# Side-chain changes in a minibinder against a protein arginine phosphatase

The target was the low molecular weight protein arginine phosphatase from Clostridia bacterium.

Target sequence: MKRILIVCTGNTCRSPMAGALAAKLAGEEFGREVEIKTAGIAAFPGAPASPQAVTVMEEKGLDLAEHAAQPVSLELVEWAELILTMTAGHKQVMLGQFPQAGQKLFTLGEYAGNPAPQEIPDPFGGTVEDYRRTAQVLEEALRGVLAVLSKEN

Starting binder sequence: SADELQRRAHAVIMRMDQALDELYREVEGDEEGRRRVVALRMLQVRIKKVMSALVERARREERRRRGLPPPQ

Folding the sequences together gives this model.
Amino acid sequence: MKRILIVCTGNTCRSPMAGALAAKLAGEEFGREVEIKTAGIAAFPGAPASPQAVTVMEEKGLDLAEHAAQPVSLELVEWAELILTMTAGHKQVMLGQFPQAGQKLFTLGEYAGNPAPQEIPDPFGGTVEDYRRTAQVLEEALRGVLAVLSKEN
Amino acid sequence: SADELQRRAHAVIMRMDQALDELYREVEGDEEGRRRVVALRMLQVRIKKVMSALVERARREERRRRGLPPPQ
């Protein structure tokens, strides 16, 4: 079971949705289990997922109501076999704070090997529809990630 | 309330993040510009730490007014 850490800024919008979607897609489309934790480079511990993220995930049968944000920590970095960030900016902060993790640290698009990798848009401050669009982009990117993981075994 | 202060602090951090993402894209191809934007993101992390201290002070005050013991 691959240990995956998914990182955004606040751990209330993109990474909680990404974590829920990744677990669902891994089981349903790739027939495997992954162990997923999420965190933020500037998260306030205990902060709930945004209401729009909860709403969009509920539409997909996924429950974020009990999500509690956590900051990235050395323990999480050491636990992870793969670290995935939403943007190149997140990746650069992670490299600056944890240079030893560089070999397992990628944006979603980089890991998927897309020739023109997309960064995951930040829906913060937006509507439920903005969050739906971000979830769609996440699903697409995560399918690419999971396809690569399936070839690695 | 302390919960409201945390929500406001979180919003500040997220607005900063969005501005820094935009700035990072604006300096595409400018290696020094990119390094400077990364430095600003490290400052964002420090700002969050200061805001966390303000939130924790507010939570202690709320507990004191309610007769609850301070956190560990």
């Amino acid at each position: 079971m691959k240990r995956i850490l998914i990182v955004c800024t606040g751990n209330t919008c993109r990474s909680p949705m990404a974590g829920a979607l990744a677990a669902k897609l891994a089981g349903e489309e790739f027939g495997r289990e992954v162990e997923i934790k999420t965190a933020g480079i500037a998260a306030f511990p205990g902060a709930p997922a945004s209401p729009q993220a909860v709403t969009v995930m509920e539409e997909k049968g996924l429950d974020l109501a009990e999500h509690a944000a956590q900051p990235v920590s050395l323990e999480l970095v050491e636990w992870a076999e793969l670290i995935l960030t939403m943007t190149a900016g997140h990746k650069q902060v992670m490299l600056g704070q944890f240079p030893q993790a560089g070999q397992k640290l990628f944006t979603l698009g980089e890991y998927a090997g897309n020739p023109a990798p997309q960064e995951i848009p930040d829906p913060f401050g937006g509507t439920v529809e903005d969050y739906r669009r971000t979830a769609q982009v996440l699903e697409e990117a995560l399918r690419g990630v999971l396809a690569v993981l399936s070839k690695e075994n | 309330s302390a919960d409201e202060l945390q929500r406001r602090a979180h919003a500040v951090i997220m607005r900063m993040d969005q501005a820094l993402d935009e700035l990072y894209r604006e300096v595409e191809g400018d290696e020094e510009g990119r390094r400077r934007v990364v430095a600003l993101r490290m400052l964002q992390v420090r700002i969050k730490k200061v805001m966390s201290a303000l939130v924790e002070r507010a939570r202690r005050e709320e507990r004191r007014r309610r007769g609850l013991p301070p956190p560990q």

All structures and binding outcomes here were predicted by computation, with no laboratory affinity measurements to support them.

## Mutant 1: D21->G

With D21->G in the binder's first helix, the modelled interface deteriorated sharply. D21 had only grazed target T87, yet the mutant could not be placed reliably on the target. So slight a contact does not explain the loss, though glycine's flexibility may have destabilized the helix. The starting design remained the baseline.

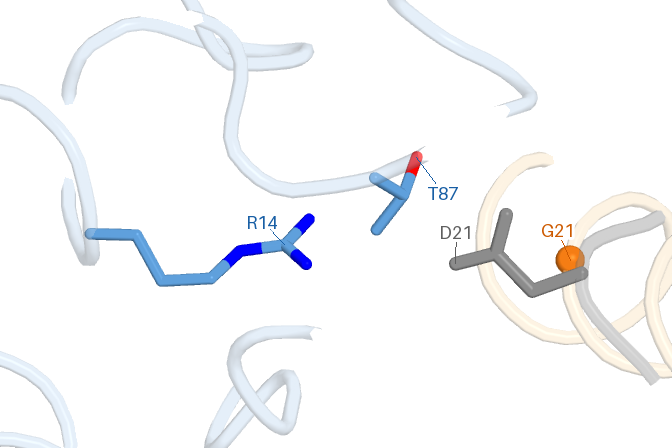
D21->G overlaid on the earlier pose near target R14 and T87, with the old side chain in gray, the new residue in orange and target residues in blue. Only one of the repeated predictions is pictured each time, with dashes for its possible hydrogen bonds; the text follows the consensus of the predictions, so the two can differ.

## Mutant 2: A9->R

A9->R, also in the first helix, was computed to be strongly unfavorable. Binder A9 had rested against F44, an aromatic residue in a target loop, and with arginine no dependable binding mode emerged. A long, charged side chain may have been hard to accommodate where a methyl group had sufficed. A9 was kept.

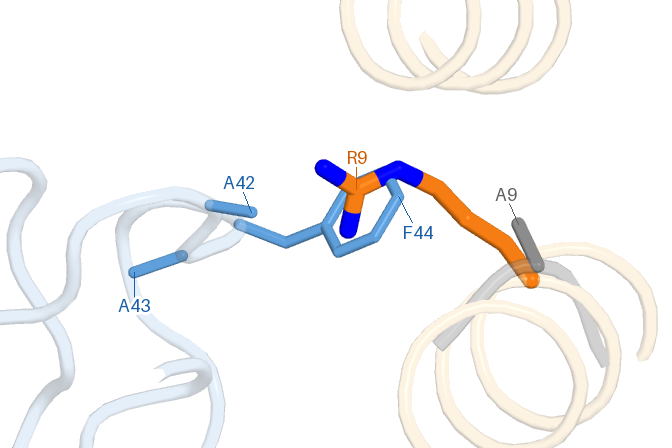
A9->R overlaid on the earlier pose beside target A42, A43 and F44.

## Mutant 3: Q6->S and Q18->I

The first-helix pair Q6->S and Q18->I underperformed badly in silico. Binder Q6 had packed against target F44, while Q18 had lain against target D122 and F124, hydrogen bonding to D122 and the F124 backbone. The mutant's placement was uncertain. Serine has less reach than glutamine and isoleucine has no polar group, so either change could have been responsible. Neither was kept.

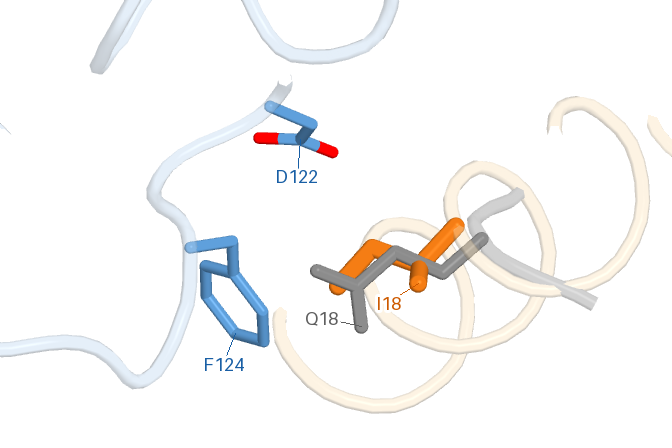
Q18->I with target D122 and F124.

## Mutant 4: A9->I

The modelled interaction got weaker with A9->I. Alanine's contact with target F44 gave way to a complex too uncertain to interpret. Isoleucine is hydrophobic, but its branch close to the backbone may have fitted poorly between the helix and the ring. The baseline stayed as it was.

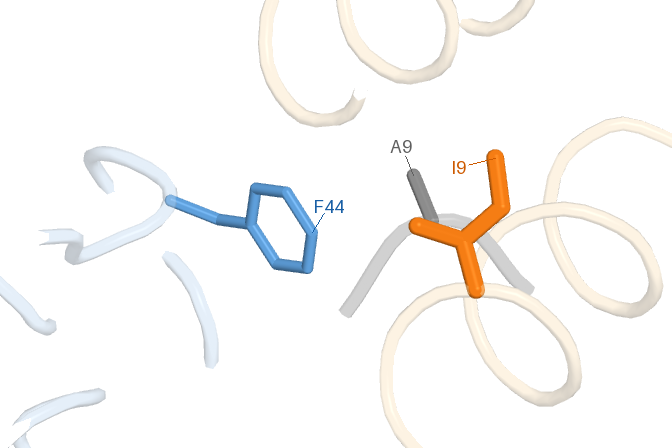
A9->I beside target F44.

## Mutant 5: S52->N

S52->N, in the binder's second helix, outperformed the baseline in silico. Serine had been at the edge of contact with target F44, whereas asparagine packed against it. The larger side chain probably filled space beside the ring while staying polar enough for partial exposure to water. This mutant became the baseline.

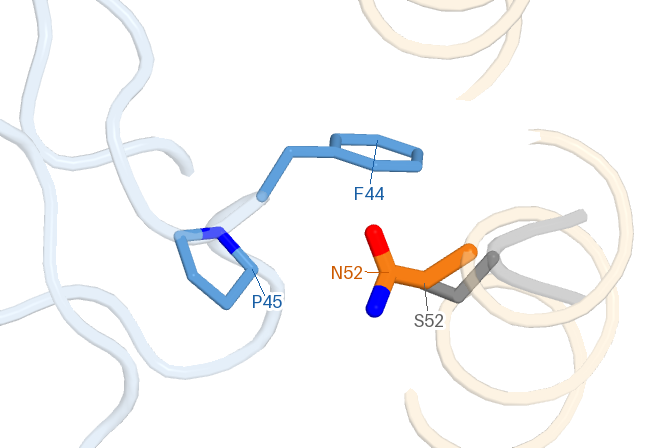
S52->N beside target F44 and P45.

## Mutant 6: R41->M and R46->E

The modelled interface improved with R41->M and R46->E, both in the second helix. Like the arginine before it, binder M41 lay against G89 and V93 on a target helix. Position 46 had no persistent target contact as either residue. Elsewhere, binder M42 reached target G96, and binder D21 was no longer close to the like-charged target D122.

Methionine plausibly suited the nonpolar glycine and valine surface better than arginine did. The pair also made the binder less positive, however, and neither change was tested alone. Both were carried forward.

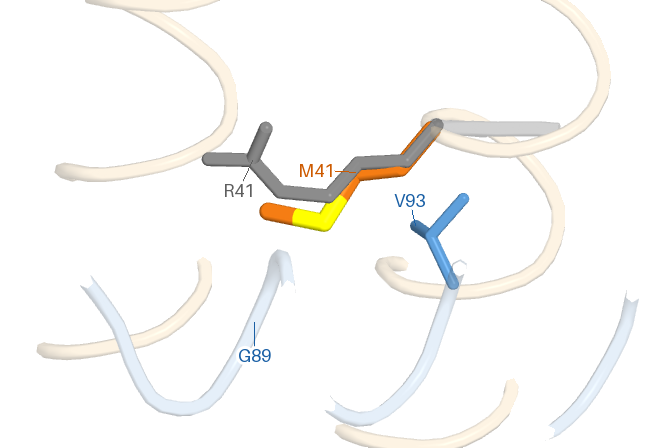
R41->M against target G89 and V93.

## Mutant 7: A9->L

A9->L was computed to be unfavorable. Leucine still packed against target F44, and binder D21 settled against target T87, but a hydrogen bond that binder Q6 made to the target P45 backbone in the current baseline disappeared. As with isoleucine, extra hydrophobic bulk did not help, perhaps because its shape fitted poorly beside the ring. Alanine was retained.

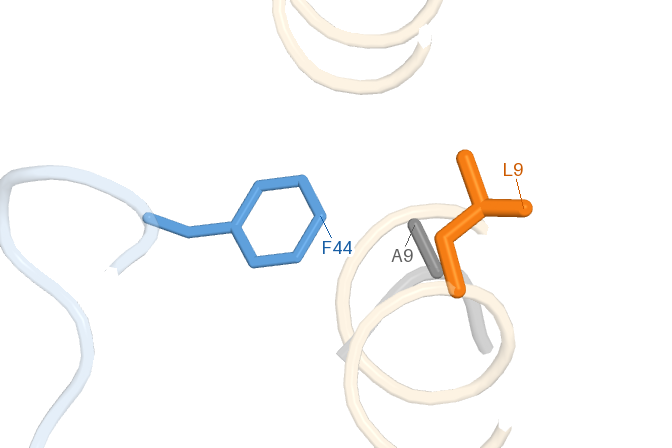
A9->L beside target F44.

## Mutant 8: M14->F and D17->L

Combining M14->F and D17->L in the first helix made the modelled interaction much weaker. Binder F14 kept methionine's contacts with target T9 and F124 and added G10. Binder D17 had hydrogen bonded to target T9 and formed a salt bridge with target R14, despite lying near the negative D122. Leucine could do neither and only brushed target T9 and A42.

The binder also shifted. Its R7 met target F44 and its D21 hydrogen bonded to target T87, but its A9 left F44, and the hydrogen bonds from binder Q6 and H10 to target P45 and T12 were lost. Removing the aspartate was a plausible cause, although the rigid phenylalanine may also have displaced the helix. The pair was discarded.

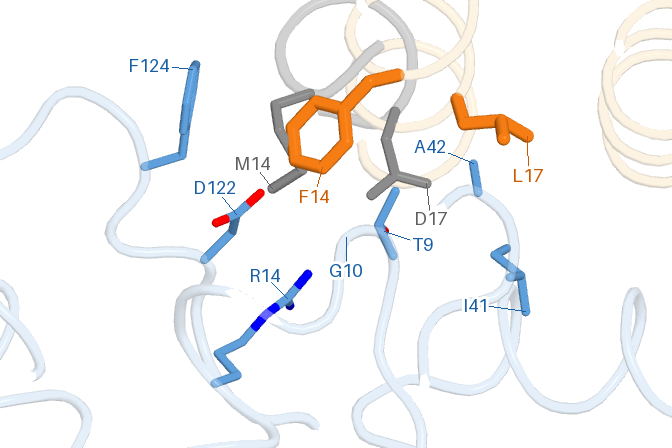
M14->F and D17->L among target T9, G10, R14, I41, A42, D122 and F124.

## Mutant 9: M14->E

M14->E underperformed by a wide margin in silico. Glutamate preserved the packing against target T9 and F124 and even hydrogen bonded to the target G10 backbone. However, it placed a negative charge near target D122, and the bond from binder Q6 to target P45 was lost. Repulsion and the cost of partly burying a carboxylate probably outweighed the new hydrogen bond. M14 stayed.

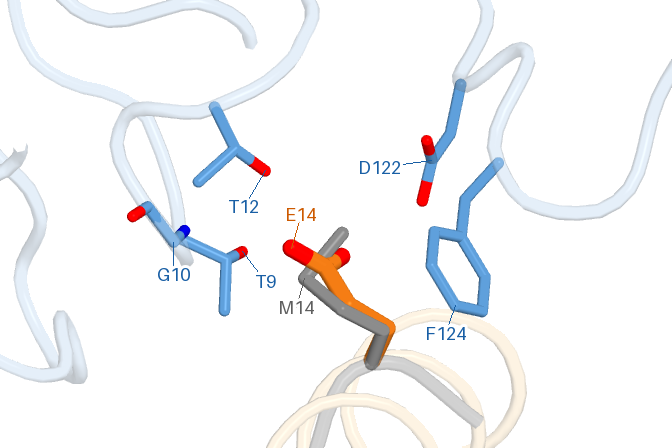
M14->E among target T9, G10, T12, D122 and F124.

## Mutant 10: Q44->H and N52->A

The second-helix changes Q44->H and N52->A caused the modelled interface to deteriorate severely. Binder Q44 had skimmed target T9, and histidine made no lasting contact. Alanine at 52, like the original serine, scarcely reached target F44. Binder K48 and M51 also lost their packing on that ring, and Q6 its bond to target P45, while D21 gained contact with target T87.

This was consistent with N52 helping to seat the second helix on F44, but a contribution from H44 could not be excluded. Neither change was adopted.

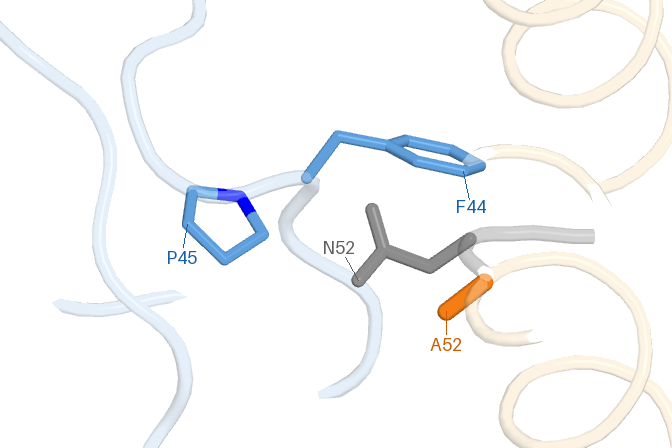
N52->A beside target F44 and P45.

## Mutant 11: Q6->I and A11->V

Together, Q6->I and A11->V were computed to be highly unfavorable. Binder Q6 had packed against target F44 and hydrogen bonded to the P45 backbone, whereas isoleucine made no sustained target contact. Position 11, also in the first helix, remained marginal to target F124. The visible loss was thus at position 6, though valine's weaker helix preference could also have mattered. The baseline was unchanged.

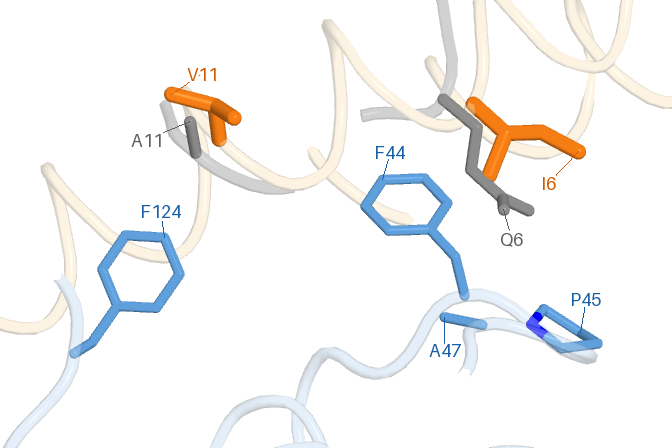
Q6->I and A11->V with target F44, P45, A47 and F124.

## Mutant 12: Q6->A and Q18->E

Q6->A with Q18->E left the modelled interaction far weaker. No trustworthy arrangement of the complex was found. Alanine lacked the length and amide that binder Q6 had used at target F44 and P45. Glutamate at 18 would have replaced a hydrogen-bond donor to target D122 with a like charge. Both explanations were reasonable, and the pairing could not separate them. The two glutamines were kept.

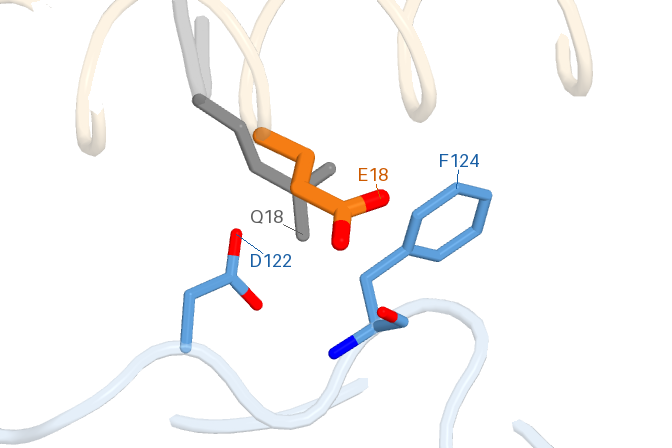
Q18->E with target D122 and F124.

## Mutant 13: K48->Q

The modelled interaction got stronger with K48->Q in the second helix. Lysine had packed against target A42, A43 and F44 and hydrogen bonded to the A43 backbone. Glutamine kept all of this except the packing on A43, so added contacts did not explain the gain. A neutral amide may have been easier to shield from water against this nonpolar loop than a charged amine. Q48 entered the baseline.

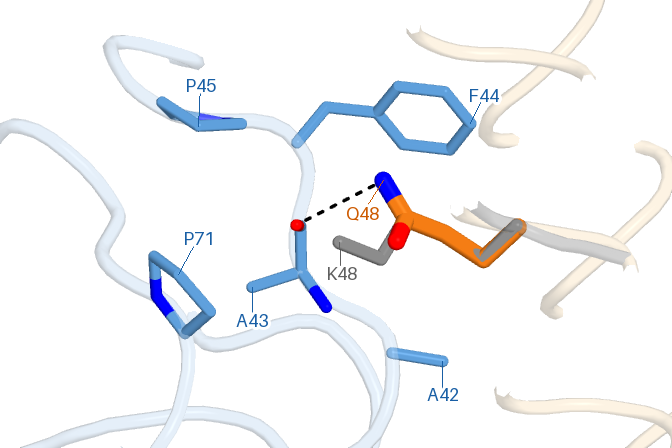
K48->Q with target A42, A43, F44, P45 and P71.

## Mutant 14: R63->H

R63->H performed about as well as the baseline in silico. Neither side chain at this position, late in the second helix, engaged the target consistently, which probably explained the indifference. The change was not carried forward.

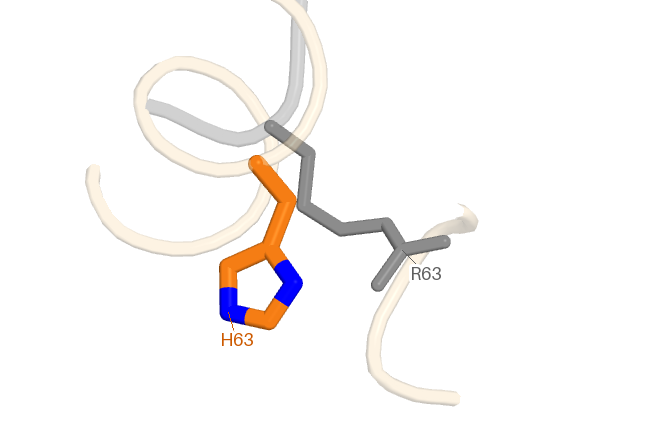
R63->H, with no target residue near enough to be drawn.

## Mutant 15: E56->R

The charge reversal E56->R was computed to be roughly neutral. This second-helix position stayed out of regular contact with the target. The hydrogen bond from binder Q6 to target P45 disappeared without an evident penalty, suggesting that its loss alone did not account for the earlier setbacks. E56 was retained.

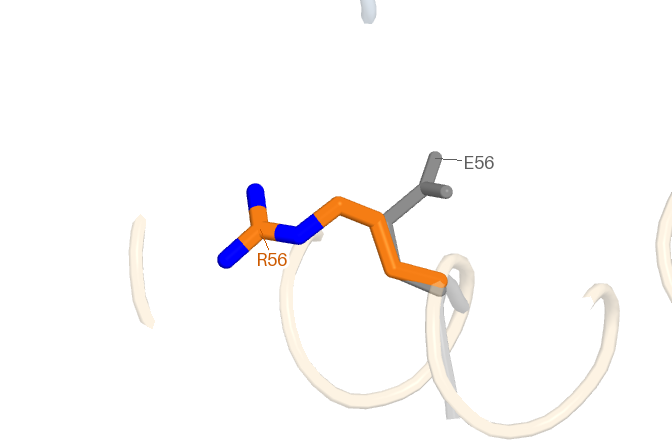
E56->R, with no target residue within drawing range.

## Mutant 16: R34->E and E56->R

Pairing R34->E with E56->R left the modelled interface about as good as before. Neither second-helix position held a target contact before or after, and the bond from binder Q6 to target P45 again dropped out. Swapping charges at these sites appeared to matter little, and the baseline stood.

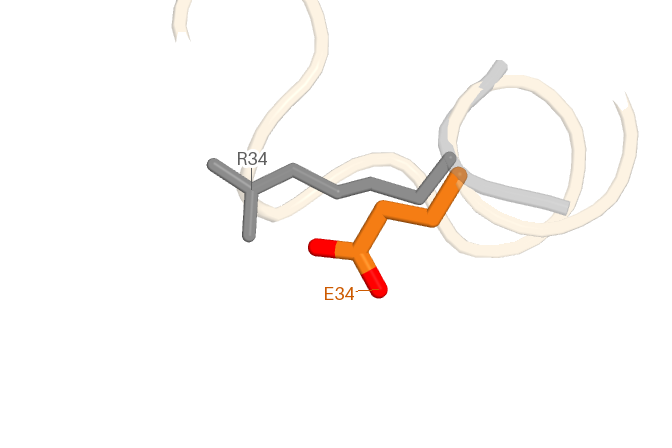
R34->E, with no target residue close enough to appear.

## Mutant 17: Q48->F

With Q48->F, the modelled interaction was essentially unchanged in strength. Phenylalanine packed against target A42, A43 and F44 but could not hydrogen bond to the A43 backbone. Binder H10 gained contact with target F124 and binder V55 with target F44, while Q6 lost its bond to target P45.

Added packing may have offset the missing hydrogen bonds. The similar results for glutamine and phenylalanine fitted the idea that this loop preferred an uncharged neighbor. Q48 remained.

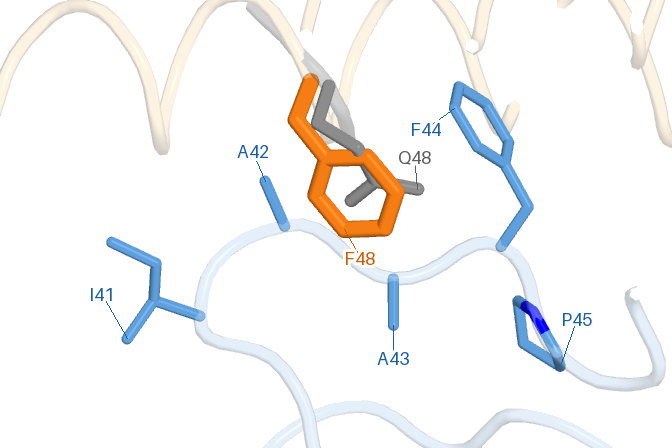
Q48->F with target I41, A42, A43, F44 and P45.

## Mutant 18: A9->N

A9->N neither outperformed nor underperformed appreciably in silico. Asparagine packed against target F44, as alanine had. The position could therefore accept more than a methyl group, and the compact, flat amide may have fitted where arginine, isoleucine and leucine did not. Those had been tested on earlier baselines, which limited the comparison. A9 was kept.

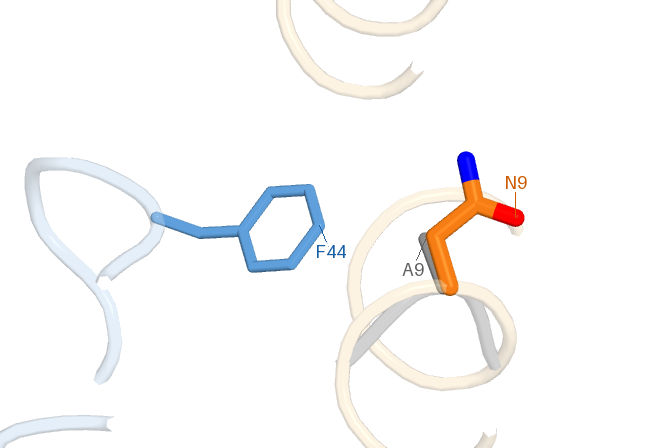
A9->N beside target F44.

## Mutant 19: A11->N

A11->N was computed to make little difference. Asparagine turned alanine's glancing contact with target F124 into closer packing, but this brought no clear benefit, possibly because the site lay at the rim of the interface. The change was not adopted.

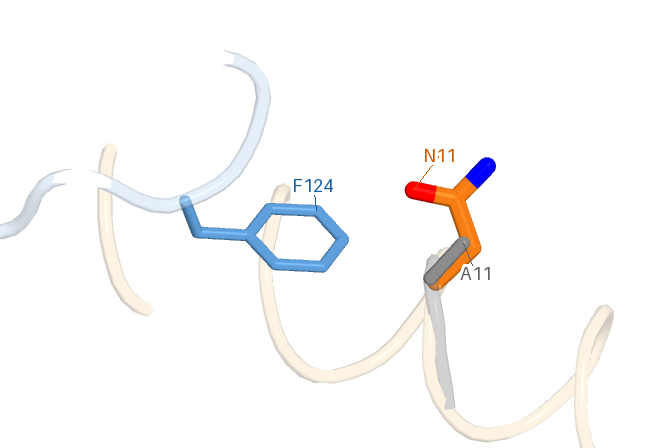
A11->N beside target F124.

## The final design

The best design was mutant 13, which carried R41->M, R46->E, K48->Q and S52->N, all in the second helix. It outperformed the starting design by a large margin in silico, and its interface was predicted with confidence.

Final binder sequence: SADELQRRAHAVIMRMDQALDELYREVEGDEEGRRRVVALMMLQVEIQKVMNALVERARREERRRRGLPPPQ

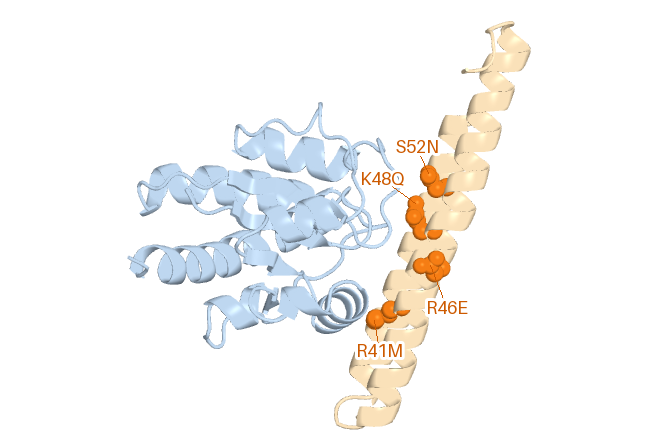
The final complex, with the target in pale blue, the binder in pale orange and the side chains that differ from the start as orange spheres.

## What the predictions favored for this target

The predictions favored a binder that closely surrounded target F44. Binder Q6, A9, H10 and I13 met the ring from the first helix, and Q48, M51 and N52 from the second. Position 9 did best with alanine or asparagine, position 48 with uncharged glutamine or phenylalanine, and position 52 with the reach of asparagine. Every mutant that replaced Q6 fared much worse, although each also carried another change.

The first helix also supplied matched polar groups. Binder H10 hydrogen bonded to target T12, D17 to target T9, and Q18 to target D122 and the F124 backbone, while D17 paired with the charge of target R14. Among them, flexible, nonpolar binder M14 packed against target T9 and F124. The results favored preserving this arrangement, though H10 was never varied and D17 and Q18 were changed only in pairs.

Against the target helix spanning A88 to Q97, the best model placed largely hydrophobic side chains: binder Y24, V38, M41, M42 and V45. Only position 41 was varied, and its methionine arrived together with E46.

The predictions argued against glycine at binder position 21, against arginine, isoleucine or leucine at 9, and against a new negative charge near target D122, most directly at position 14. Charge changes at binder positions 34, 56 and 63, which had no lasting target contacts, offered no predicted gain.